# Tuning a nanobody against diadenosine hexaphosphate hydrolase

The target, a bacterial diadenosine hexaphosphate hydrolase: MGGVERVLAASAVITDDAGRVLLVLRGEEPEKGCWSVPGGSAEPGETPAQTARREAWEETGLHVEIGQELWTVDVPTGDGRVFEIHDFAATVTAGNLTPGDDADDARWFTPDELTQVPLTTSLLDYLALAGIVPAR

The starting nanobody (VHH): EVQLVESGGGLVQPGGSLTLSCAASGSISGKYIVAWYRQAPGKKRELVAEISKRGGTKYMDSVKGRFTISRDNAKNSVYLQMNSLRAEDTAVYYCAAIRFMGFEVPSDHWGQGTLVTVSS

Folding the sequences together gives this model.
């Protein structure tokens, strides 16, 4: 069967009671110096929700409860496959914020602050569609 | 910023072995899936083997049991051990590292490759 092979991936859109969003600062190209949601590719046998939870812990040091799926998007992998990316709402249950080895920083942002910092491409639009920041 | 260089190709007799190396210019631990592809003349490039960031492996059917992919994060390198080589394994072998980037597409960058020739 000759369809394009898919690679599962997931991210956690971590929010708190004050409406802030937790982002991680990219330390490598492309988009080095831009803020993104924590996320990554699935390991063999992981569901997207399990992937989002593990990646949140690996990149931020925080344990999260995974909530509803906010969106799914397909992005080329660069080697001829497609990432199938599932993004989930998430809230912190435990842990202390500690940026992971492959992130330069991790930080809470208010919706107003998100318009003042560089974000990875399209992230602000998706946050707006999900109702996490005001529509633009 | 991560650049990949393949090496270890060469001429080998059927039944022989080679080890291919994929050396990265920066850290590939933690975030990258690394894959070996091959392309024979007149054929499409095909996925041979891959290793996930936590060490899970996947192989095409025709190489299972003969090829082993591994990674050495301390050396920023990934290896393809090829045993029991056959004529049909003759190809240029390429490595690729892919990383989840959220909404941004990783560059589709292929190196020059390393030629493996299996012949008497």
């Amino acid at each position: 069967m000759g369809g394009v092979e898919r690679v599962l991936a997931a991210s956690a859109v971590i929010t708190d009671d004050a409406g802030r969003v937790l982002l991680v600062l990219r330390g490598e190209e492309p988009e080095k110096g831009c803020w993104s949601v924590p996320g990554g590719s699935a390991e063999p046998g992981e569901t997207p929700a399990q992937t989002a939870r593990r990646e949140a812990w690996e990149e931020t040091g925080l344990h999260v409860e995974i909530g509803q799926e906010l969106w799914t998007v397909d992005v080329p992998t660069g080697d001829g496959r497609v990432f199938e990316i599932h993004d989930f709402a998430a809230t912190v249950t435990a842990g202390n914020l500690t940026p992971g080895d492959d992130a330069d920083d991790a930080r809470w942002f208010t919706p107003d602050e998100l318009t003042q910092v560089p974000l990875t491409t399209s992230l602000l639009d998706y946050l707006a569609l999900a109702g996490i920041v005001p529509a633009r | 910023e991560v650049q990949l260089v393949e090496s270890g190709g060469g001429l080998v007799q059927p039944g022989g072995s080679l080890t291919l190396s994929c050396a990265a210019s920066g850290s590939i631990s933690g975030k990258y899936i690394v894959a070996w592809y091959r392309q024979a003349p007149g054929k499409k490039r095909e996925l041979v083997a891959e290793i996930s960031k936590r060490g899970g492996t996947k192989y095409m059917d025709s190489v299972k049991g003969r090829f082993t992919i591994s990674r050495d994060n301390a050396k920023n390198s990934v290896y393809l051990q090829m045993n029991s080589l056959r004529a049909e394994d003759t190809a240029v072998y390429y490595c690729a590292a892919i990383r989840f980037m959220g909404f941004e597409v990783p560059s589709d960058h292929w190196g020059q490759g390393t030629l493996v020739t299996v012949s008497s």

The target site combines charged and nonpolar surfaces. A helix presents Glu55, Glu58 and Glu59 beside Arg54, and loops add the acidic Glu28, Glu31, Glu43, Asp79 and Asp102. Strand residues Ala9, Trp71, Val73, Val75, Phe83 and Ile85, with helical Leu123 and Tyr126, supply hydrophobic surface, while Gly39 and Gly40 leave the backbone accessible.

Residues are numbered sequentially along each chain, without an antibody numbering scheme. All structures here are predicted, and each mutation's effect comes from comparing computed interfaces, not from measurement. Every mutant is built on the current lead, initially the starting nanobody, and judged against it.

## Mutant 1: R54D

R54D, in CDR2, is predicted to be strongly deleterious. The binder's Arg54 lies near the target's own Arg54, so reversing its charge might seem helpful. However, it also forms a salt bridge with target Glu58 and lies against Glu43, to which its backbone hydrogen bonds. Aspartate would bring negative charge to these acids, which probably outweighs any relief. The mutant cannot be placed reliably on the target and is dropped.

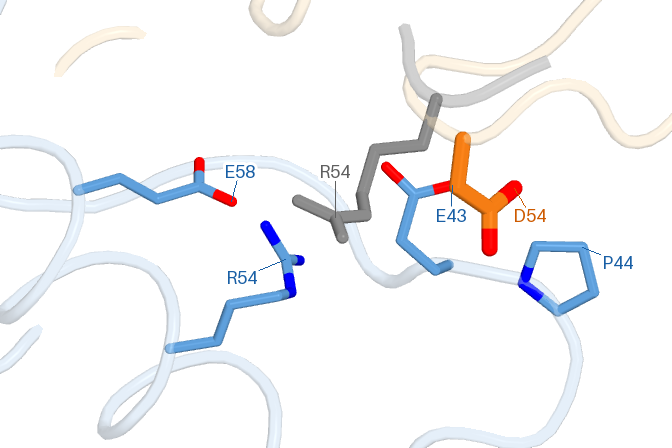
R54D beside target Glu43, Pro44, Arg54 and Glu58, with the old side chain gray, the new one orange and target residues blue. These views use one predicted model apiece and draw its polar contacts as dashes; the text counts only contacts that most of the models share.

## Mutant 2: S52D+A96V

S52D+A96V is predicted to bind worse than the current lead. In CDR2, Ser52 hydrogen bonds to target Glu43, while Ala96 of CDR3 only grazes target Asp79. An aspartate might repel Glu43, or valine might crowd the base of CDR3. With no dependable model of the complex and no single mutants, the cause remains open, and neither mutation is kept.

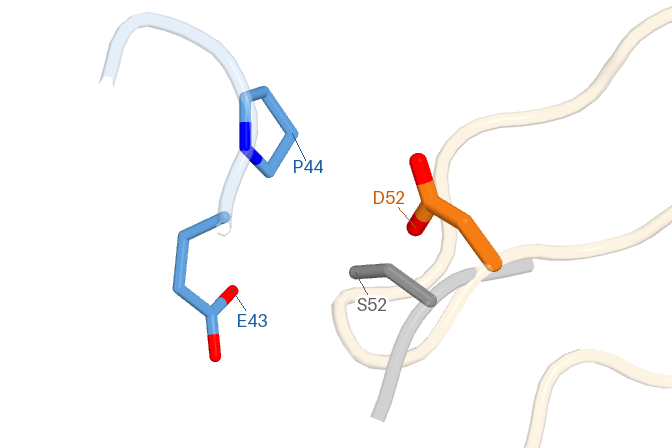
S52D with target Glu43 and Pro44.

## Mutant 3: A35W

With A35W in CDR1, predicted affinity is much lower. Ala35 makes only marginal contact with target Asp79 and Arg81, but that need not mean there is space around it. The bulky indole probably does not fit, although the mutant's binding position is too uncertain to show a clash. Alanine stays.

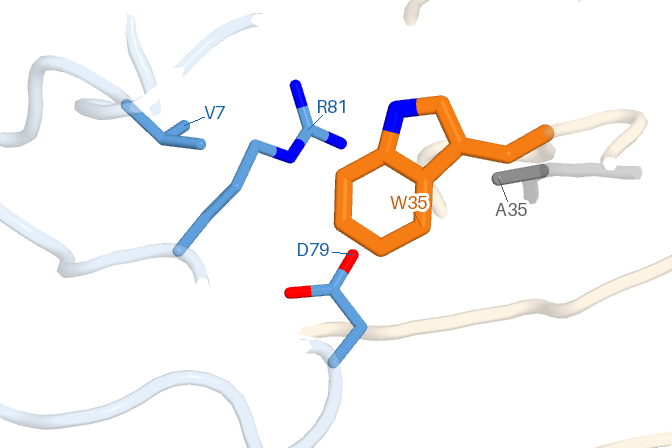
A35W near target Val7, Asp79 and Arg81.

## Mutant 4: M101K+E104G

The CDR3 pair M101K+E104G is predicted to be beneficial. Met101 rests against target Arg26 and Pro30, whereas Lys101 forms salt bridges with target Glu59 and Asp102 and hydrogen bonds through its backbone to Arg26. Glycine at 104 gives up a hydrogen bond to target Thr121 but removes a negative charge from beside target Glu31.

Neighboring contacts change too. The backbones of binder Gly102 and Phe103 gain hydrogen bonds to target Gly39 and Ser36, respectively, and binder Lys53 gains one to the backbone of target Ser41, while binder Phe100 loses its packing against Gly39. Better charge matching and a reseated loop may both contribute, and this mutant cannot separate the two mutations. It becomes the current lead.

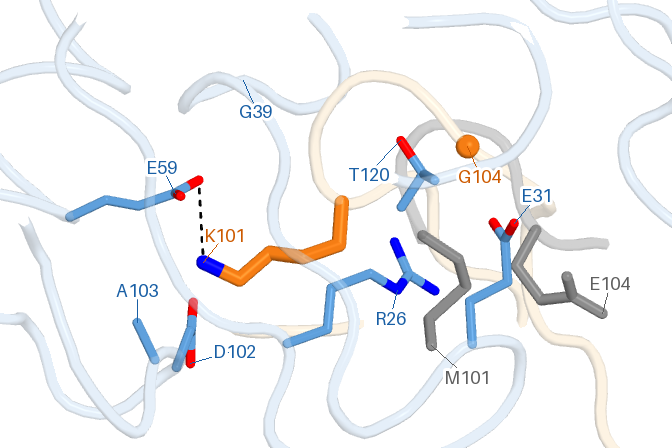
M101K+E104G, with the old binder laid onto the new pose, among target residues including Arg26, Glu31, Glu59 and Asp102.

## Mutant 5: K53H

K53H, in CDR2, lowers predicted affinity. Lys53 pairs with target Glu55 and hydrogen bonds to Ser41 and Glu43, whereas histidine bonds only to Glu43. Being shorter and mostly uncharged, it is probably a poor substitute here. Binder Lys31 picks up salt bridges to target Glu55 and Glu58, but also approaches the target's positive Arg54. The current lead keeps Lys53.

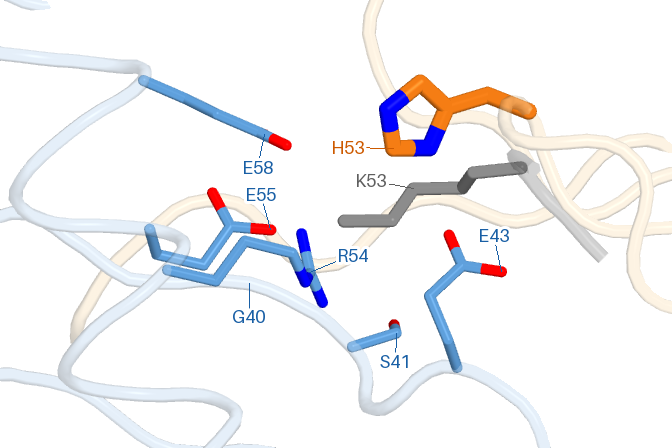
K53H with target residues including Ser41, Glu43, Glu55 and Glu58.

## Mutant 6: K101I

K101I is predicted to be deleterious. Isoleucine preserves the backbone hydrogen bond to target Arg26 but loses the salt bridges to Glu59 and Asp102. Other contacts shift both ways: binder Tyr32 and Ser107 engage target Glu28, for example, while binder Tyr37 and Lys53 lose hydrogen bonds to the target backbone. This single mutation shows that lysine matters in its own right, probably through its charge, and Lys101 is retained.

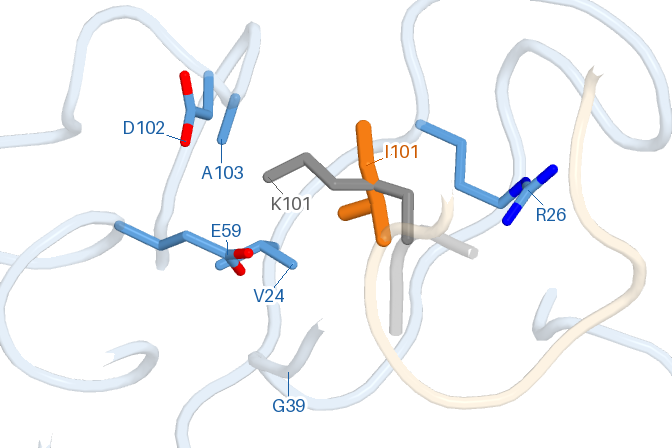
K101I with target residues including Arg26, Glu59 and Asp102.

## Mutant 7: F100N+G102M

F100N+G102M, in CDR3, is predicted to bind far worse. In the current lead, Phe100 nestles against target Ala9, Gly40, Phe83 and Ile85, and Gly102 pairs backbone to backbone with target Gly39. Asparagine would put a polar group on a hydrophobic patch, and methionine could obstruct the close backbone approach. Either may be responsible, but no trustworthy pose emerges, and both are discarded.

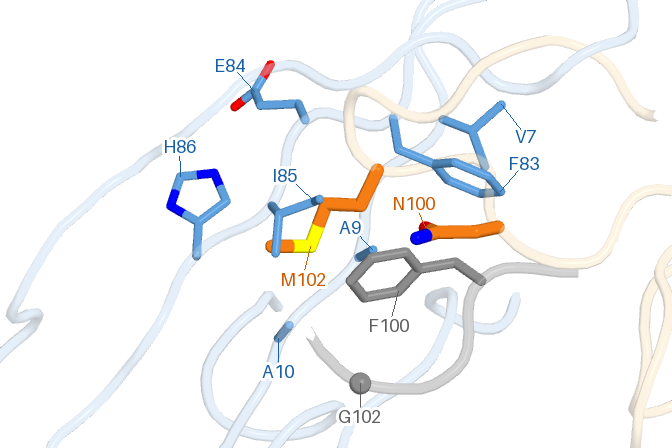
F100N+G102M laid onto the earlier design's pose, near target residues including Ala9, Phe83 and Ile85.

## Mutant 8: S107N

Predicted affinity is lower for S107N. This CDR3 serine only brushes target Glu29, Pro30 and Thr77, while asparagine hydrogen bonds to the Glu29 backbone and leans on Pro30. Elsewhere, though, binder Lys31 loses its packing with target Asp102, and binder Tyr37 and Lys53 lose their bonds to the backbones of target Asp79 and Ser41. The local gain seems to cost the wider fit, so serine remains.

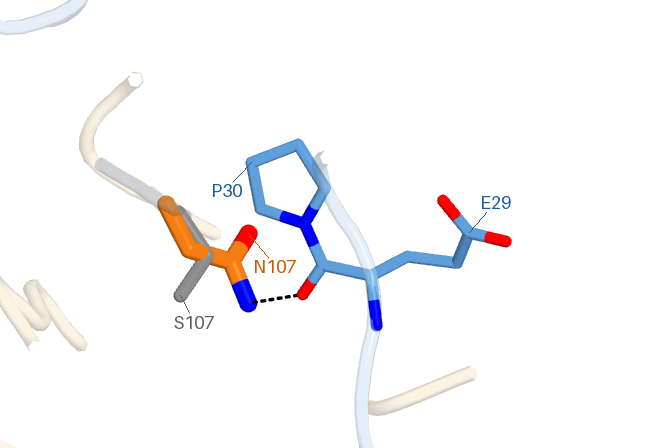
S107N beside target Glu29 and Pro30.

## Mutant 9: K53L

K53L is predicted to be highly deleterious. A leucine side chain can supply neither the salt bridge to target Glu55 nor the hydrogen bond to Ser41, and no reliable binding position is found. Histidine at least remains polar, which may explain its milder penalty in these acidic surroundings. Lys53 again stays.

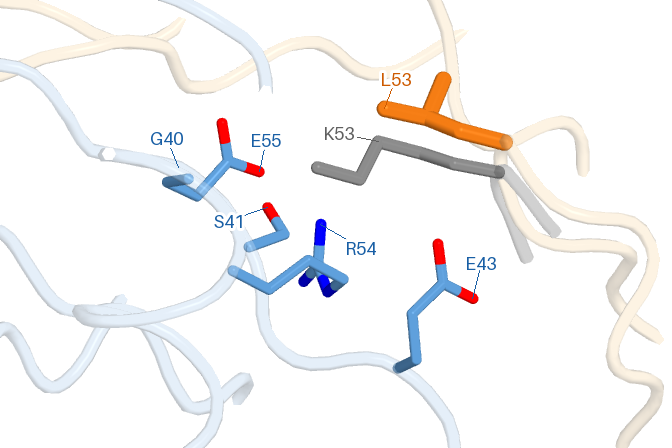
K53L with target Gly40, Ser41, Glu43, Arg54 and Glu55.

## Mutant 10: K101G+G104E

The mutant K101G+G104E is predicted to bind worse. Gly101 makes no lasting contact, so the salt bridges to target Glu59 and Asp102 disappear, and the restored Glu104 merely skims target Arg26 and Glu31. Hydrogen bonds from binder Lys53 to target Ser41 and binder Val105 to target Arg26 also go. The result agrees with K101I, although glutamate may share the blame. The current lead is unchanged.

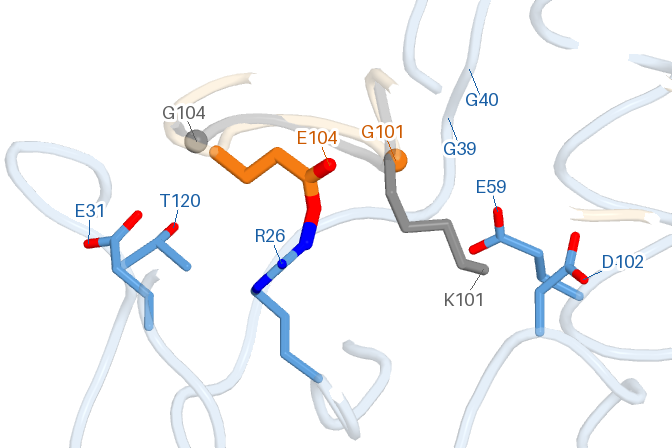
K101G+G104E among target residues including Arg26, Glu31, Glu59 and Asp102.

## Mutant 11: D108V

With D108V, late in CDR3, predicted affinity is higher. Both aspartate and valine sit against target Gly78, so the contacts do not explain the gain. One possibility is that an uncharged side chain is easier to bury beside a target loop that carries Asp79. The current lead is now M101K+E104G+D108V.

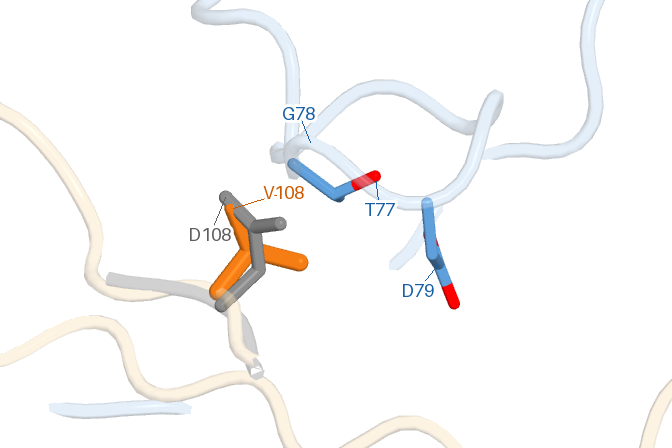
D108V beside target Thr77, Gly78 and Asp79.

## Mutant 12: K101G+G104E

Applied to the new lead, K101G+G104E is predicted to be strongly deleterious. Position 101 loses its backbone hydrogen bond to target Arg26, the only steady contact Lys101 shows in the model of this lead. Glu104 regains the bond to target Thr121 but presses against the like-charged Glu31. Binder Gly102 and Phe103 lose their backbone bonds to target Gly39 and Ser36, suggesting that CDR3 slips back toward its starting arrangement. The pair is rejected again.

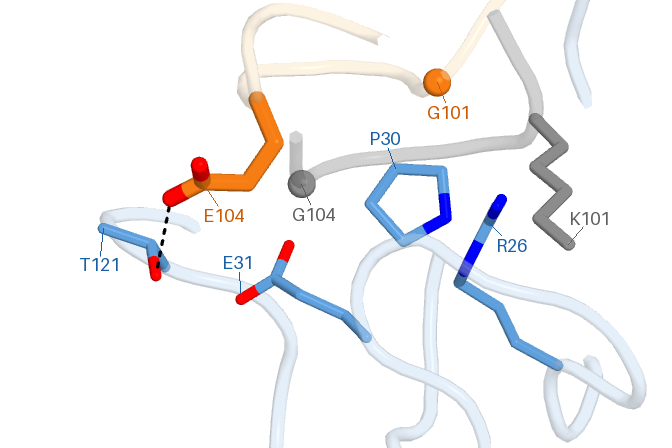
K101G+G104E, with the old binder laid onto the new pose, near target Arg26, Pro30, Glu31 and Thr121.

## Mutant 13: K31F+P106M

K31F+P106M has a far lower predicted affinity than the current lead. There, Lys31 of CDR1 scarcely reaches target Asp102, while Pro106 of CDR3 fits against target Val75 and Phe83. Losing proline could loosen the loop, and phenylalanine removes a positive charge near acidic residues. The complex is too uncertain to distinguish these explanations, and neither mutation is carried forward.

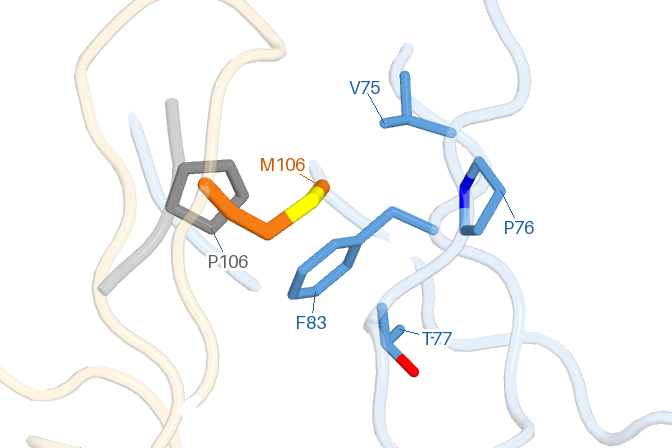
P106M with target Val75, Pro76, Thr77 and Phe83.

## Mutant 14: R99T

R99T, in CDR3, is predicted to bind much worse. Arg99 forms salt bridges with target Glu28 and Asp102, whereas threonine makes only glancing contact with target Phe83. Among other shifts, binder Lys53 trades its hydrogen bond to target Ser41 for a salt bridge with Glu58. Arginine's reach and charge appear hard to replace, and it is kept.

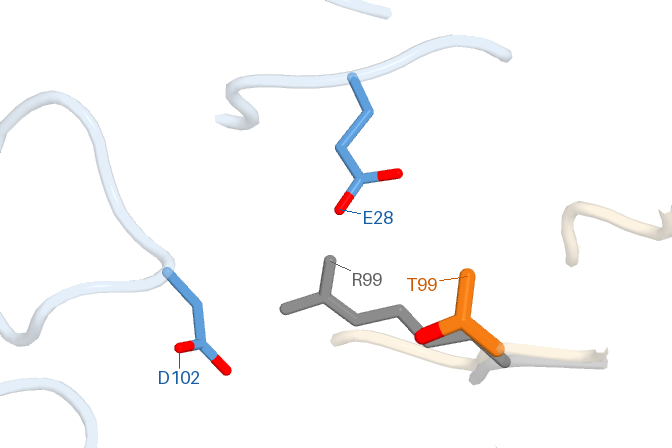
R99T with target Glu28 and Asp102.

## Mutant 15: F100I

F100I is predicted to be beneficial. Isoleucine keeps the packing against target Gly40, Phe83 and Ile85, gives up Ala9 and Gly39, and adds Ser41. The patch evidently does not require an aromatic ring. A compact, branched hydrophobe may settle in more easily, though the contacts alone do not establish why. This mutant becomes the current lead.

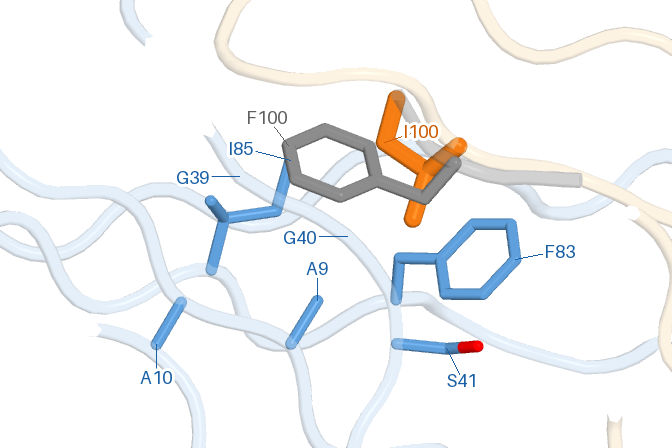
F100I among target residues including Ala9, Gly40, Ser41, Phe83 and Ile85.

## The resulting design

The best design is M101K+E104G+D108V+F100I, which is predicted to bind far better than the starting nanobody and has a confidently modelled interface.

Its sequence: EVQLVESGGGLVQPGGSLTLSCAASGSISGKYIVAWYRQAPGKKRELVAEISKRGGTKYMDSVKGRFTISRDNAKNSVYLQMNSLRAEDTAVYYCAAIRIKGFGVPSVHWGQGTLVTVSS

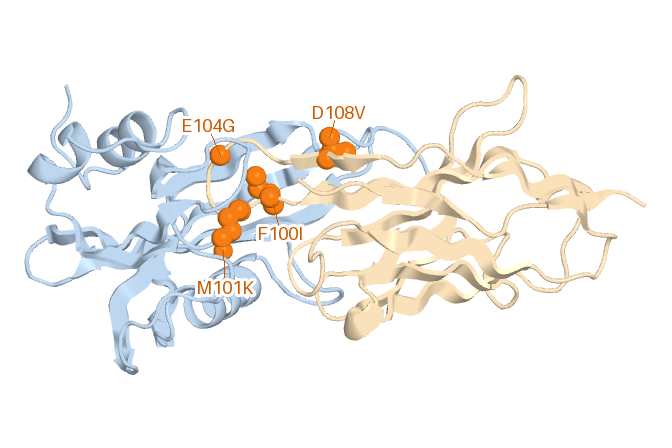
The final complex, with the target pale blue, the binder pale orange and side chains that differ from the start as orange spheres.

## What this target wants from a binder

The predictions favor long, positive side chains facing the target's acids: binder Lys53 at Glu55, Arg54 at Glu58, Arg99 at Glu28 and Asp102, and Lys101 between Glu59 and Asp102. They also favor hydrophobic packing from CDR3, with Ile100 against target Phe83 and Ile85 and Val108 against target Gly78. Binder Ile98, Phe103 and Pro106 cover more of the site's nonpolar surface, and framework Tyr37 and Trp110 hold target Asp79, although none of these is tested alone.

The preferred designs keep small residues at binder positions 35, 52 and 107, and glycines at 102 and 104, where CDR3 hydrogen bonds through its backbone. The evidence for 52, 102 and 104 comes only from double mutants. The predictions argue against placing acids near target Glu31, Glu43 or Glu58, removing the positive anchors, or adding bulk simply because a residue makes little contact.